Researcher: The target is a PqqD family protein from Sphingomonadales, possibly just one domain of it: MHATFVRAPDVPTAEFGDELAVMDLKSGAYIAFNRTAADIWKLLESPRSLEQLCETLERQYRIDPERCREDVEGLLRELEQMGVIHRRDG

The starting binder is a nanobody: EVQLVESGGGLVQPGGSLRLSCAASGRTFGRYAIGWFRQAPGKGRELVASISRNGFVSYYPDSVEGRFTISRDNAKRMVYLQMNSLRAEDTAVYYCAALEGPDEDSEVKYWGQGTQVTVSS

Predicted starting complex, target first:
Amino acid sequence: MHATFVRAPDVPTAEFGDELAVMDLKSGAYIAFNRTAADIWKLLESPRSLEQLCETLERQYRIDPERCREDVEGLLRELEQMGVIHRRDG
Amino acid sequence: EVQLVESGGGLVQPGGSLRLSCAASGRTFGRYAIGWFRQAPGKGRELVASISRNGFVSYYPDSVEGRFTISRDNAKRMVYLQMNSLRAEDTAVYYCAALEGPDEDSEVKYWGQGTQVTVSS
């Protein structure tokens, strides 16, 4: 049973062309996502496992599965530490 | 091992722009998140921008008010800081740093020597 991840509720976002920004309204700090990270952010509107995210990205971008897993794990860790996604244990 | 060398600092008028560069040596550069820090006289070092190892995510504290942009080119082992709308309060030594983790509380693994930015009215 693999953990899933989903966006935290009520995270302020803005889109600027291919870029997406997430802002902490209390601190005023912000996080800018590139196109790949923005795609992952959109997928996390619903709970997704690491494997589901990687399968989707591998089809879409034709990347090496081991590299995909490493990059997505790192991104998910960063987003969880920032409190903008939640881990759900199954 | 990673060595970091900053360049592009100098004297600029308020409202002006500067582009700082950080050249890295070493093959493991792409495994680190990179941050730009600054240290004004009499103050500690503070993070002004960071970017994840693969460039997916960039972080900016409120203190820079959207005026700075970090970018990286891992093939060339370069990181850049574009600074716009500069103010006297931005006067500091700016350091490029390789970070152990993604946030501003992360331990810095390697520091550059720093480059002076002076914003003079």

How does it sit on the target?

Modeller: Every structure and binding outcome here is a computational prediction, not a measurement. Numbering runs sequentially along each chain, without an antibody scheme.

The binder's CDR2 and adjoining framework lie along a target strand. Binder Phe56, Ser58 and Tyr60 form backbone-to-backbone hydrogen bonds with target Asn34, Ala32 and Tyr30, respectively. Phe56 also rests against the target's helical Thr36, Asp71 and Leu75, while binder Val57 meets hydrophobic target residues Ile31, Phe33 and Leu75. Binder Tyr59 and Asp62 touch target Ala29 and Gly28. Binder Arg53 forms a salt bridge with target Asp71, and Pro102 in CDR3 leans on target Glu78. This design is the reference until a mutant beats it.

Researcher: Do S52L, N54S and F56G, all in CDR2, improve affinity?

Modeller: No, predicted affinity drops sharply, and the mutant has no reliable pose. Ser52 and Asn54 only graze the target in the reference, whereas glycine removes the whole Phe56 ring from target Thr36, Asp71 and Leu75. That loss is a plausible cause, though the swaps aren't separated.

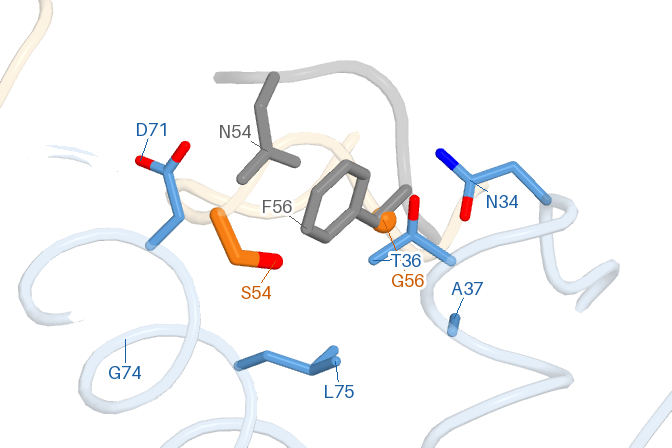
F56G and N54S near target Asn34, Thr36, Asp71 and Leu75, with old side chains gray, new ones orange and target residues blue. In every panel, a dashed line is a polar contact in that particular model; the text goes by what most predictions agree on, which may be fewer bonds.

Researcher: Is the CDR2 mutant R53Y, F56P, Y59F a gain or a loss?

Modeller: A large predicted loss, with no dependable placement. Tyrosine cannot replace Arg53's salt bridge to target Asp71, and proline lacks both Phe56's aromatic ring and a backbone NH for strand pairing. Y59F removes only a hydroxyl, but its share is unknown.

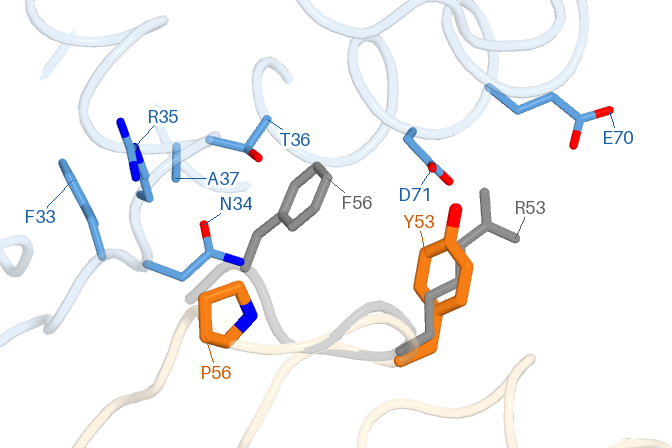
F56P and R53Y laid onto the reference pose, near target Asn34, Thr36 and Asp71.

Researcher: Briefly: G55D with S58N in CDR2, and binding?

Modeller: They are predicted to impair it severely. In the reference, Gly55 brushes target Asn34 and Ser58 pairs with target Ala32. Both swaps add bulk along this stretch, but the mutant's pose is too uncertain to show a cause.

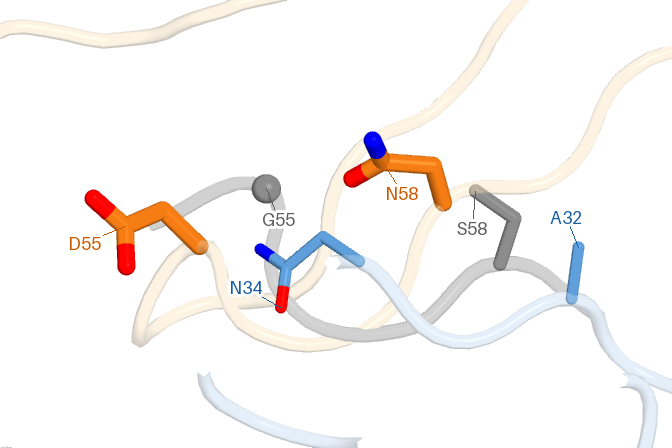
S58N and G55D beside target Ala32 and Asn34.

Researcher: Does S58D with D103E in CDR3 improve affinity?

Modeller: No, computed affinity falls steeply, and no clear pose emerges. Asp103 hardly reaches target Gln81, and glutamate keeps its charge. I suspect the new charge at binder position 58, beside the backbone pairing with target Ala32.

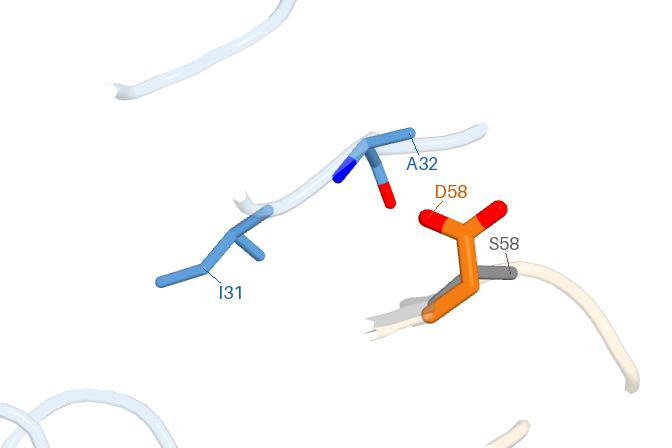
S58D laid onto the reference pose, beside target Ile31 and Ala32.

Researcher: Is S52N with S58D a gain or a loss?

Modeller: A heavy loss in the prediction, again without a trustworthy pose. Two small serines, near target Glu78 and Ala32, become larger polar residues. S58D recurs, which adds suspicion without isolating it.

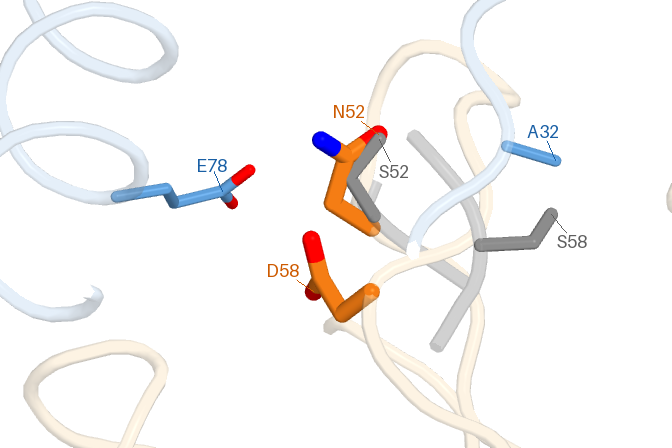
S58D and S52N laid onto the reference pose, near target Ala32 and Glu78.

Researcher: Briefly: F56S, S58W and P102H, and binding?

Modeller: Modelled binding is badly impaired, and the placement is unresolved. Serine gives up Phe56's packing against the target helices, tryptophan adds great bulk beside target Ala32, and histidine replaces the proline on target Glu78. Any of them could contribute.

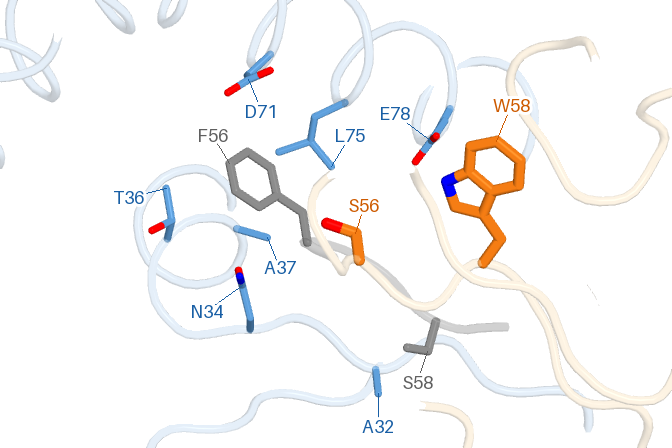
F56S and S58W laid onto the reference pose, near target Ala32, Asn34, Asp71 and Leu75.

Researcher: Do N54H and P102K improve affinity?

Modeller: No, expected affinity drops a long way. Asn54 originally skims target Asp71, and Pro102 rests on target Glu78. Lysine might seem suited to that acidic neighbour, but there is no credible pose to show a salt bridge or explain the drop.

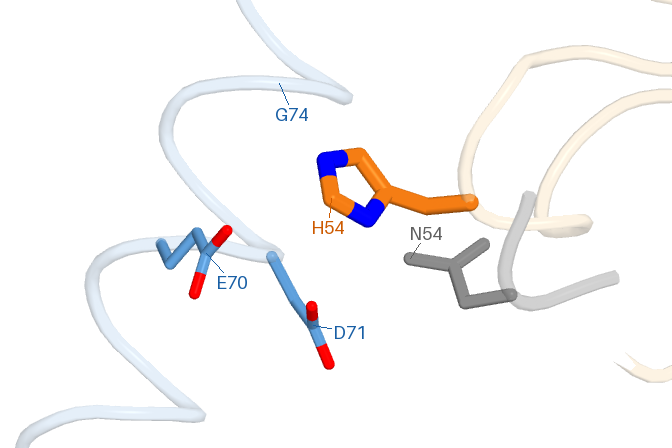
N54H near target Glu70, Asp71 and Gly74.

Researcher: Is A33G in CDR1, with R53S and F56L, a gain or a loss?

Modeller: A predicted loss. Binder position 33 makes no lasting target contact either way. Ser53 forfeits the salt bridge to target Asp71. Leu56 keeps the backbone bond to target Asn34 and still meets Thr36, but no longer Asp71 or Leu75. The reduced contact with that helix probably matters.

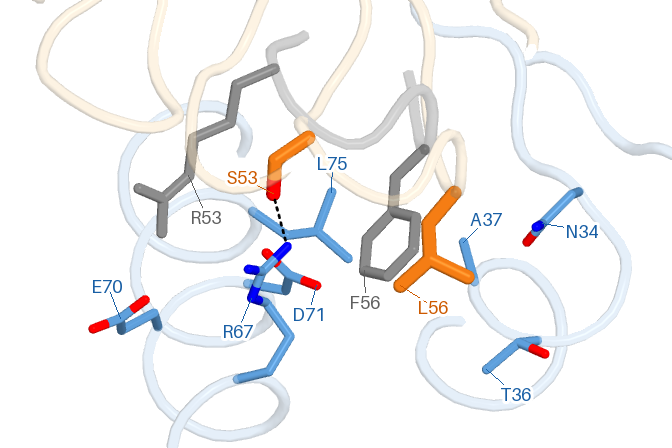
F56L and R53S near target Asn34, Thr36, Asp71 and Leu75.

Researcher: Briefly: G55D with V57L in CDR2, and binding?

Modeller: They improve predicted binding, and this mutant becomes the reference. Where Gly55 only brushed target Asn34, Asp55 hydrogen-bonds to it. Leu57 keeps valine's contacts with target Ile31, Phe33 and Leu75 and extends to Glu78 and Leu79, so the longer side chain seems to fill this largely hydrophobic patch better. Either swap could carry the gain. Since Asp55 is accommodated here, S58N looks the likelier problem in its earlier pairing.

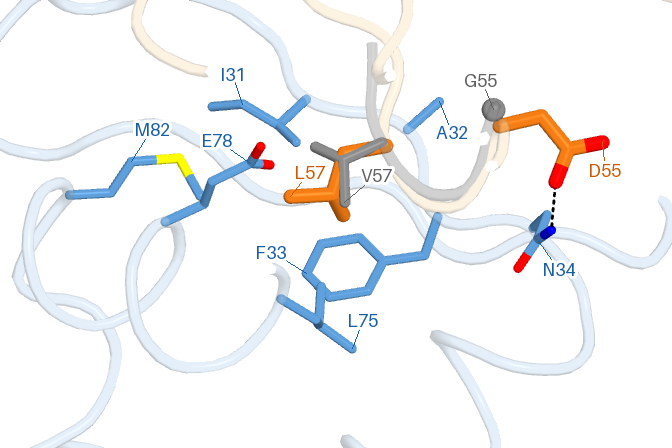
V57L and G55D near target Ile31, Phe33, Asn34, Leu75 and Glu78.

Researcher: Do R53N, F56T and Y59K improve affinity over that reference?

Modeller: No, predicted affinity is far lower, with no settled pose. Arg53 has no persistent target contact in this reference, but Phe56 covers target Thr36, Ala37, Asp71 and Leu75, and Tyr59 now meets target Ile31 and Met82. Trading both rings for a small polar residue and a charged one probably sacrifices that packing.

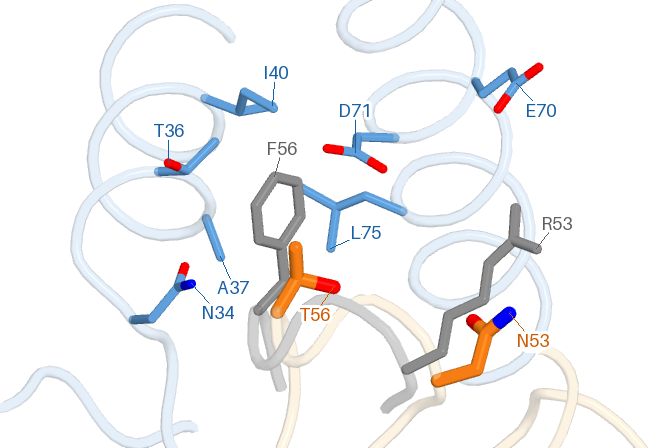
F56T and R53N near target Thr36, Ala37, Asp71 and Leu75.

Researcher: Is F56L with L57V a gain or a loss?

Modeller: A large computed loss. Leu56 keeps its backbone bond but loses target Ala37 and Leu75, while Val57 falls short of target Glu78 and Leu79. Binder Asp55 also loses a hydrogen bond to target Asn34. Shrinking both neighbours appears to loosen the centre of the interface.

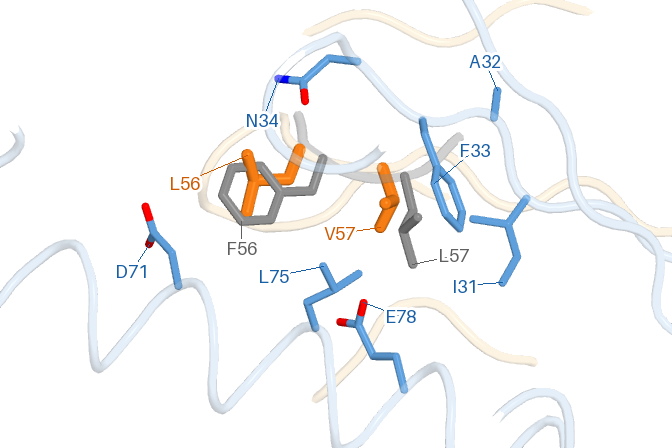
F56L and L57V near target Ile31, Phe33, Asn34, Asp71 and Leu75.

Researcher: Briefly: F56L with P102I, and binding?

Modeller: Essentially no predicted effect, so the reference stays. With Leu57 beside it, Leu56 keeps the same target partners as phenylalanine. Ile102 retains target Glu78 and adds Met82. Leucine may be adequate at 56 here, or a cost there may be offset in CDR3.

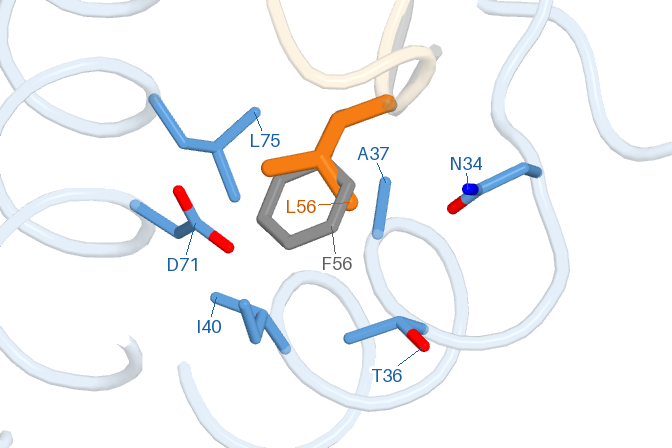
F56L near target Asn34, Thr36, Ala37, Asp71 and Leu75.

Researcher: Do F56H and D103H improve affinity?

Modeller: No, modelled affinity drops. His56 keeps the backbone bond and much of the packing, but loses target Ala37 and puts a more polar ring against target Leu75. His103 exchanges aspartate's hydrogen bond to target Gln81 for glancing contact with Gln81 and Met82. Both changes could cost something.

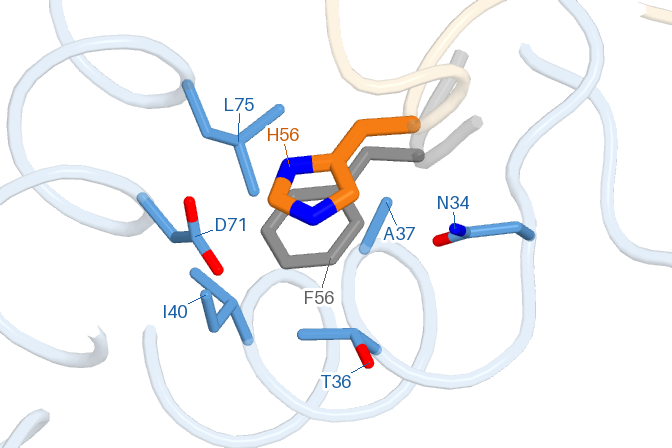
F56H near target Asn34, Thr36, Ala37, Asp71 and Leu75.

Researcher: Is S52A with S58R a gain or a loss?

Modeller: A loss, as computed. Ala52 grazes target Glu78 just as serine does, and Arg58 keeps the backbone pairing with target Ala32, so the local contacts explain little. Binder Asp55 does lose a hydrogen bond to target Asn34, which may reflect a shift in CDR2.

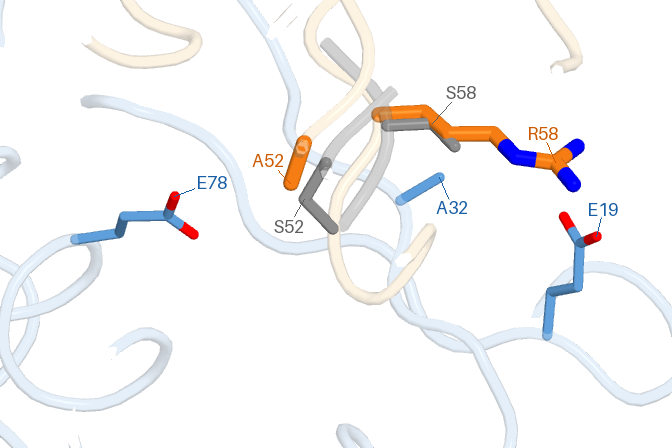
S58R and S52A near target Glu19, Ala32 and Glu78.

Researcher: Briefly: S52N with R53L, and binding?

Modeller: They greatly impair predicted binding, leaving no convincing pose. Ser52 scarcely meets target Glu78 and Arg53 has no stable partner, so direct contacts don't account for it. These residues might help shape CDR2.

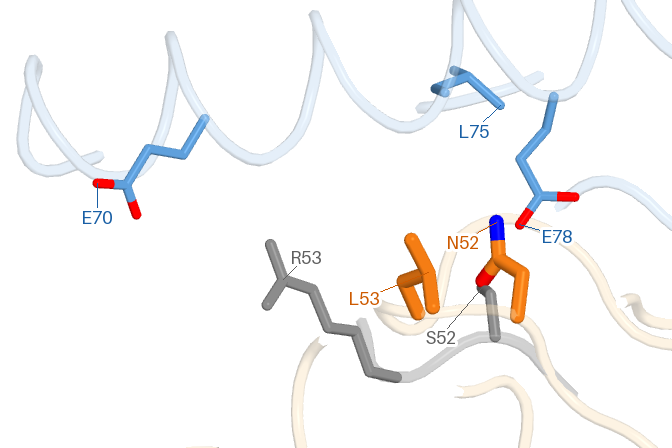
S52N and R53L near target Glu70, Leu75 and Glu78.

Researcher: Do P102F and E104P, both in CDR3, improve affinity?

Modeller: Yes, predicted affinity improves, and both join Asp55 and Leu57 in the reference. Phe102 keeps proline's contact with target Glu78 and reaches Met82, whose nonpolar side chain suits an aromatic ring. Neither Glu104 nor Pro104 holds a target contact here. Proline might stiffen the loop, or help by removing a negative charge, so the credit can't be assigned.

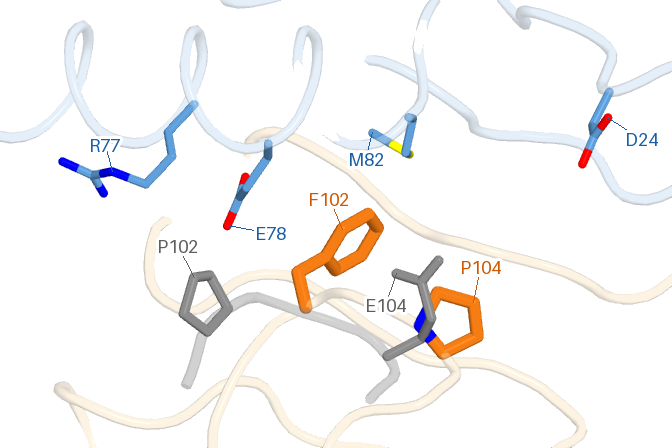
P102F and E104P near target Asp24, Arg77, Glu78 and Met82.

Researcher: Is the CDR2 mutant D55G, F56W, Y59W a gain or a loss?

Modeller: A predicted gain, and all three swaps carry into the reference. Gly55 surrenders aspartate's hydrogen bonds to target Asn34. Trp56 keeps its own backbone bond there and lies against target Asn34, Thr36, Asp71 and Leu75, though no longer Ala37. Trp59 touches target Ala29, as Tyr59 does in the preceding reference, and binder Pro104 now meets target Met82. The broader rings and added CDR3 contact may outweigh the lost bonds.

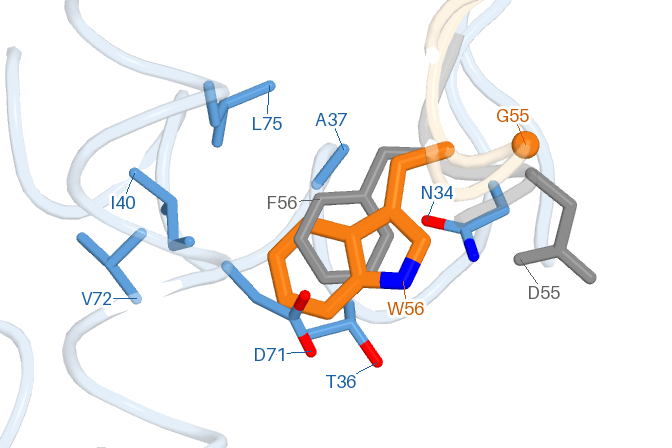
F56W and D55G near target Asn34, Thr36, Asp71 and Leu75.

Researcher: Briefly: S52R with S58T, and binding?

Modeller: They are expected to impair it severely, so the reference stands. Unlike serine, Arg52 forms a salt bridge with target Glu78, hydrogen-bonds to the backbone of target Asp71 and presses against Leu75. Thr58 keeps the pairing with target Ala32, binder Trp56 gains target Ile40, and binder Arg53 is no longer near the like-charged target Arg77. That all sounds favourable, but binder Leu57 loses target Leu79, and binder Phe102 loses target Ile31. The added bulk may displace more valuable hydrophobic packing, though the contacts don't fully explain so large a drop.

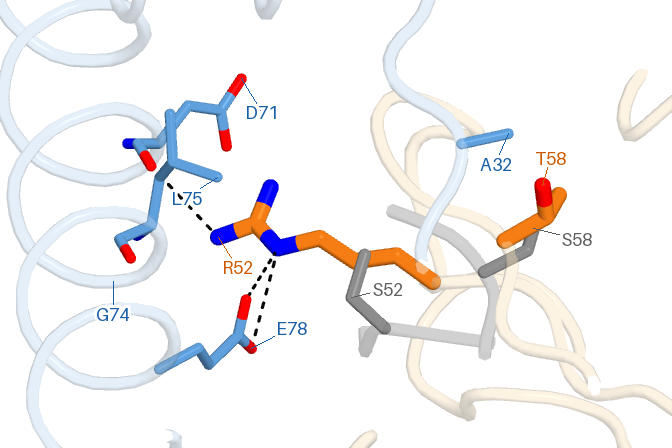
S52R and S58T near target Ala32, Asp71, Leu75 and Glu78.

Researcher: Do L57V and P104L improve affinity?

Modeller: No, computed affinity falls sharply, and neither is kept. Val57 cannot reach target Leu79, Leu104 loses proline's contact with target Met82, and binder Phe102 comes away from target Ile31. Both mutants that restore valine lose Leu79 and fare much worse, suggesting that reach matters at 57, although each has a second swap.

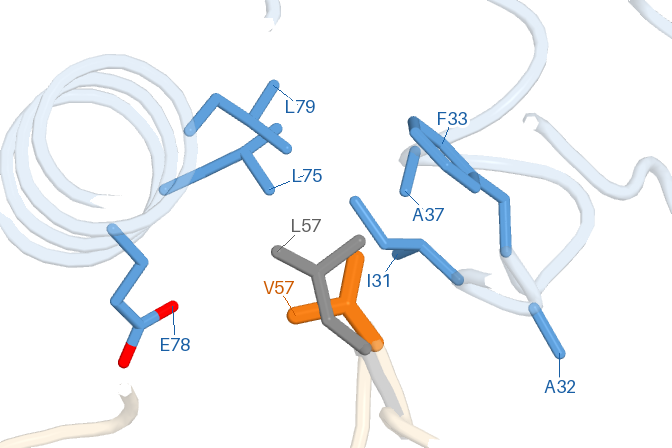
L57V near target Ile31, Phe33, Leu75 and Leu79.

Researcher: Which design is best overall?

Modeller: The one carrying F56W, V57L, Y59W, P102F and E104P, with position 55 back to glycine: EVQLVESGGGLVQPGGSLRLSCAASGRTFGRYAIGWFRQAPGKGRELVASISRNGWLSWYPDSVEGRFTISRDNAKRMVYLQMNSLRAEDTAVYYCAALEGFDPDSEVKYWGQGTQVTVSS

It is predicted to bind far better than the start, and its modelled interface is confident.

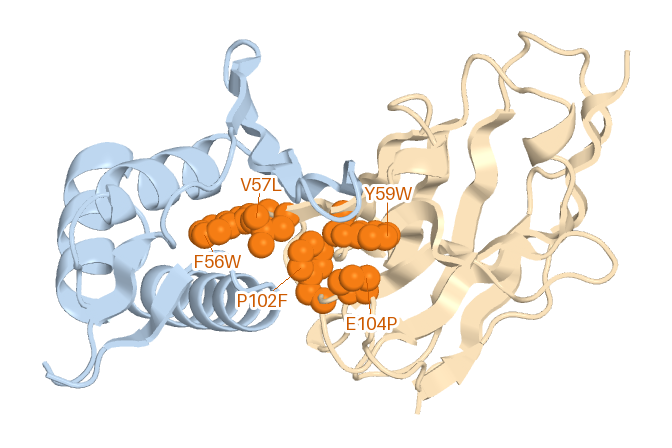
The whole final complex, with the target pale blue, the binder pale orange and side chains that differ from the start as orange spheres.

Researcher: What does this target want from a binder?

Modeller: The predictions favour backbone pairing from binder positions 56, 58 and 60 to target Asn34, Ala32 and Tyr30, with hydrophobic packing around it. At 56 they favour a large aromatic, tryptophan or phenylalanine, against target Thr36, Asp71 and Leu75, though leucine passes in one combination. At 57 they favour leucine, spanning target Ile31, Phe33, Leu75 and Leu79. The best design also keeps an aromatic at 59, sets Phe102 against target Ile31, Glu78 and Met82, and rests Pro104 on that same methionine.

They favour keeping serine at binder 52 and 58, since every mutant changing either fares worse. They disfavour small or polar residues or proline at 56, and shortening 57. Extra polar contacts guarantee nothing: the best design does without both the starting salt bridge and Asp55's hydrogen bonds. Because the swaps all come in combinations, each of these preferences is an inference.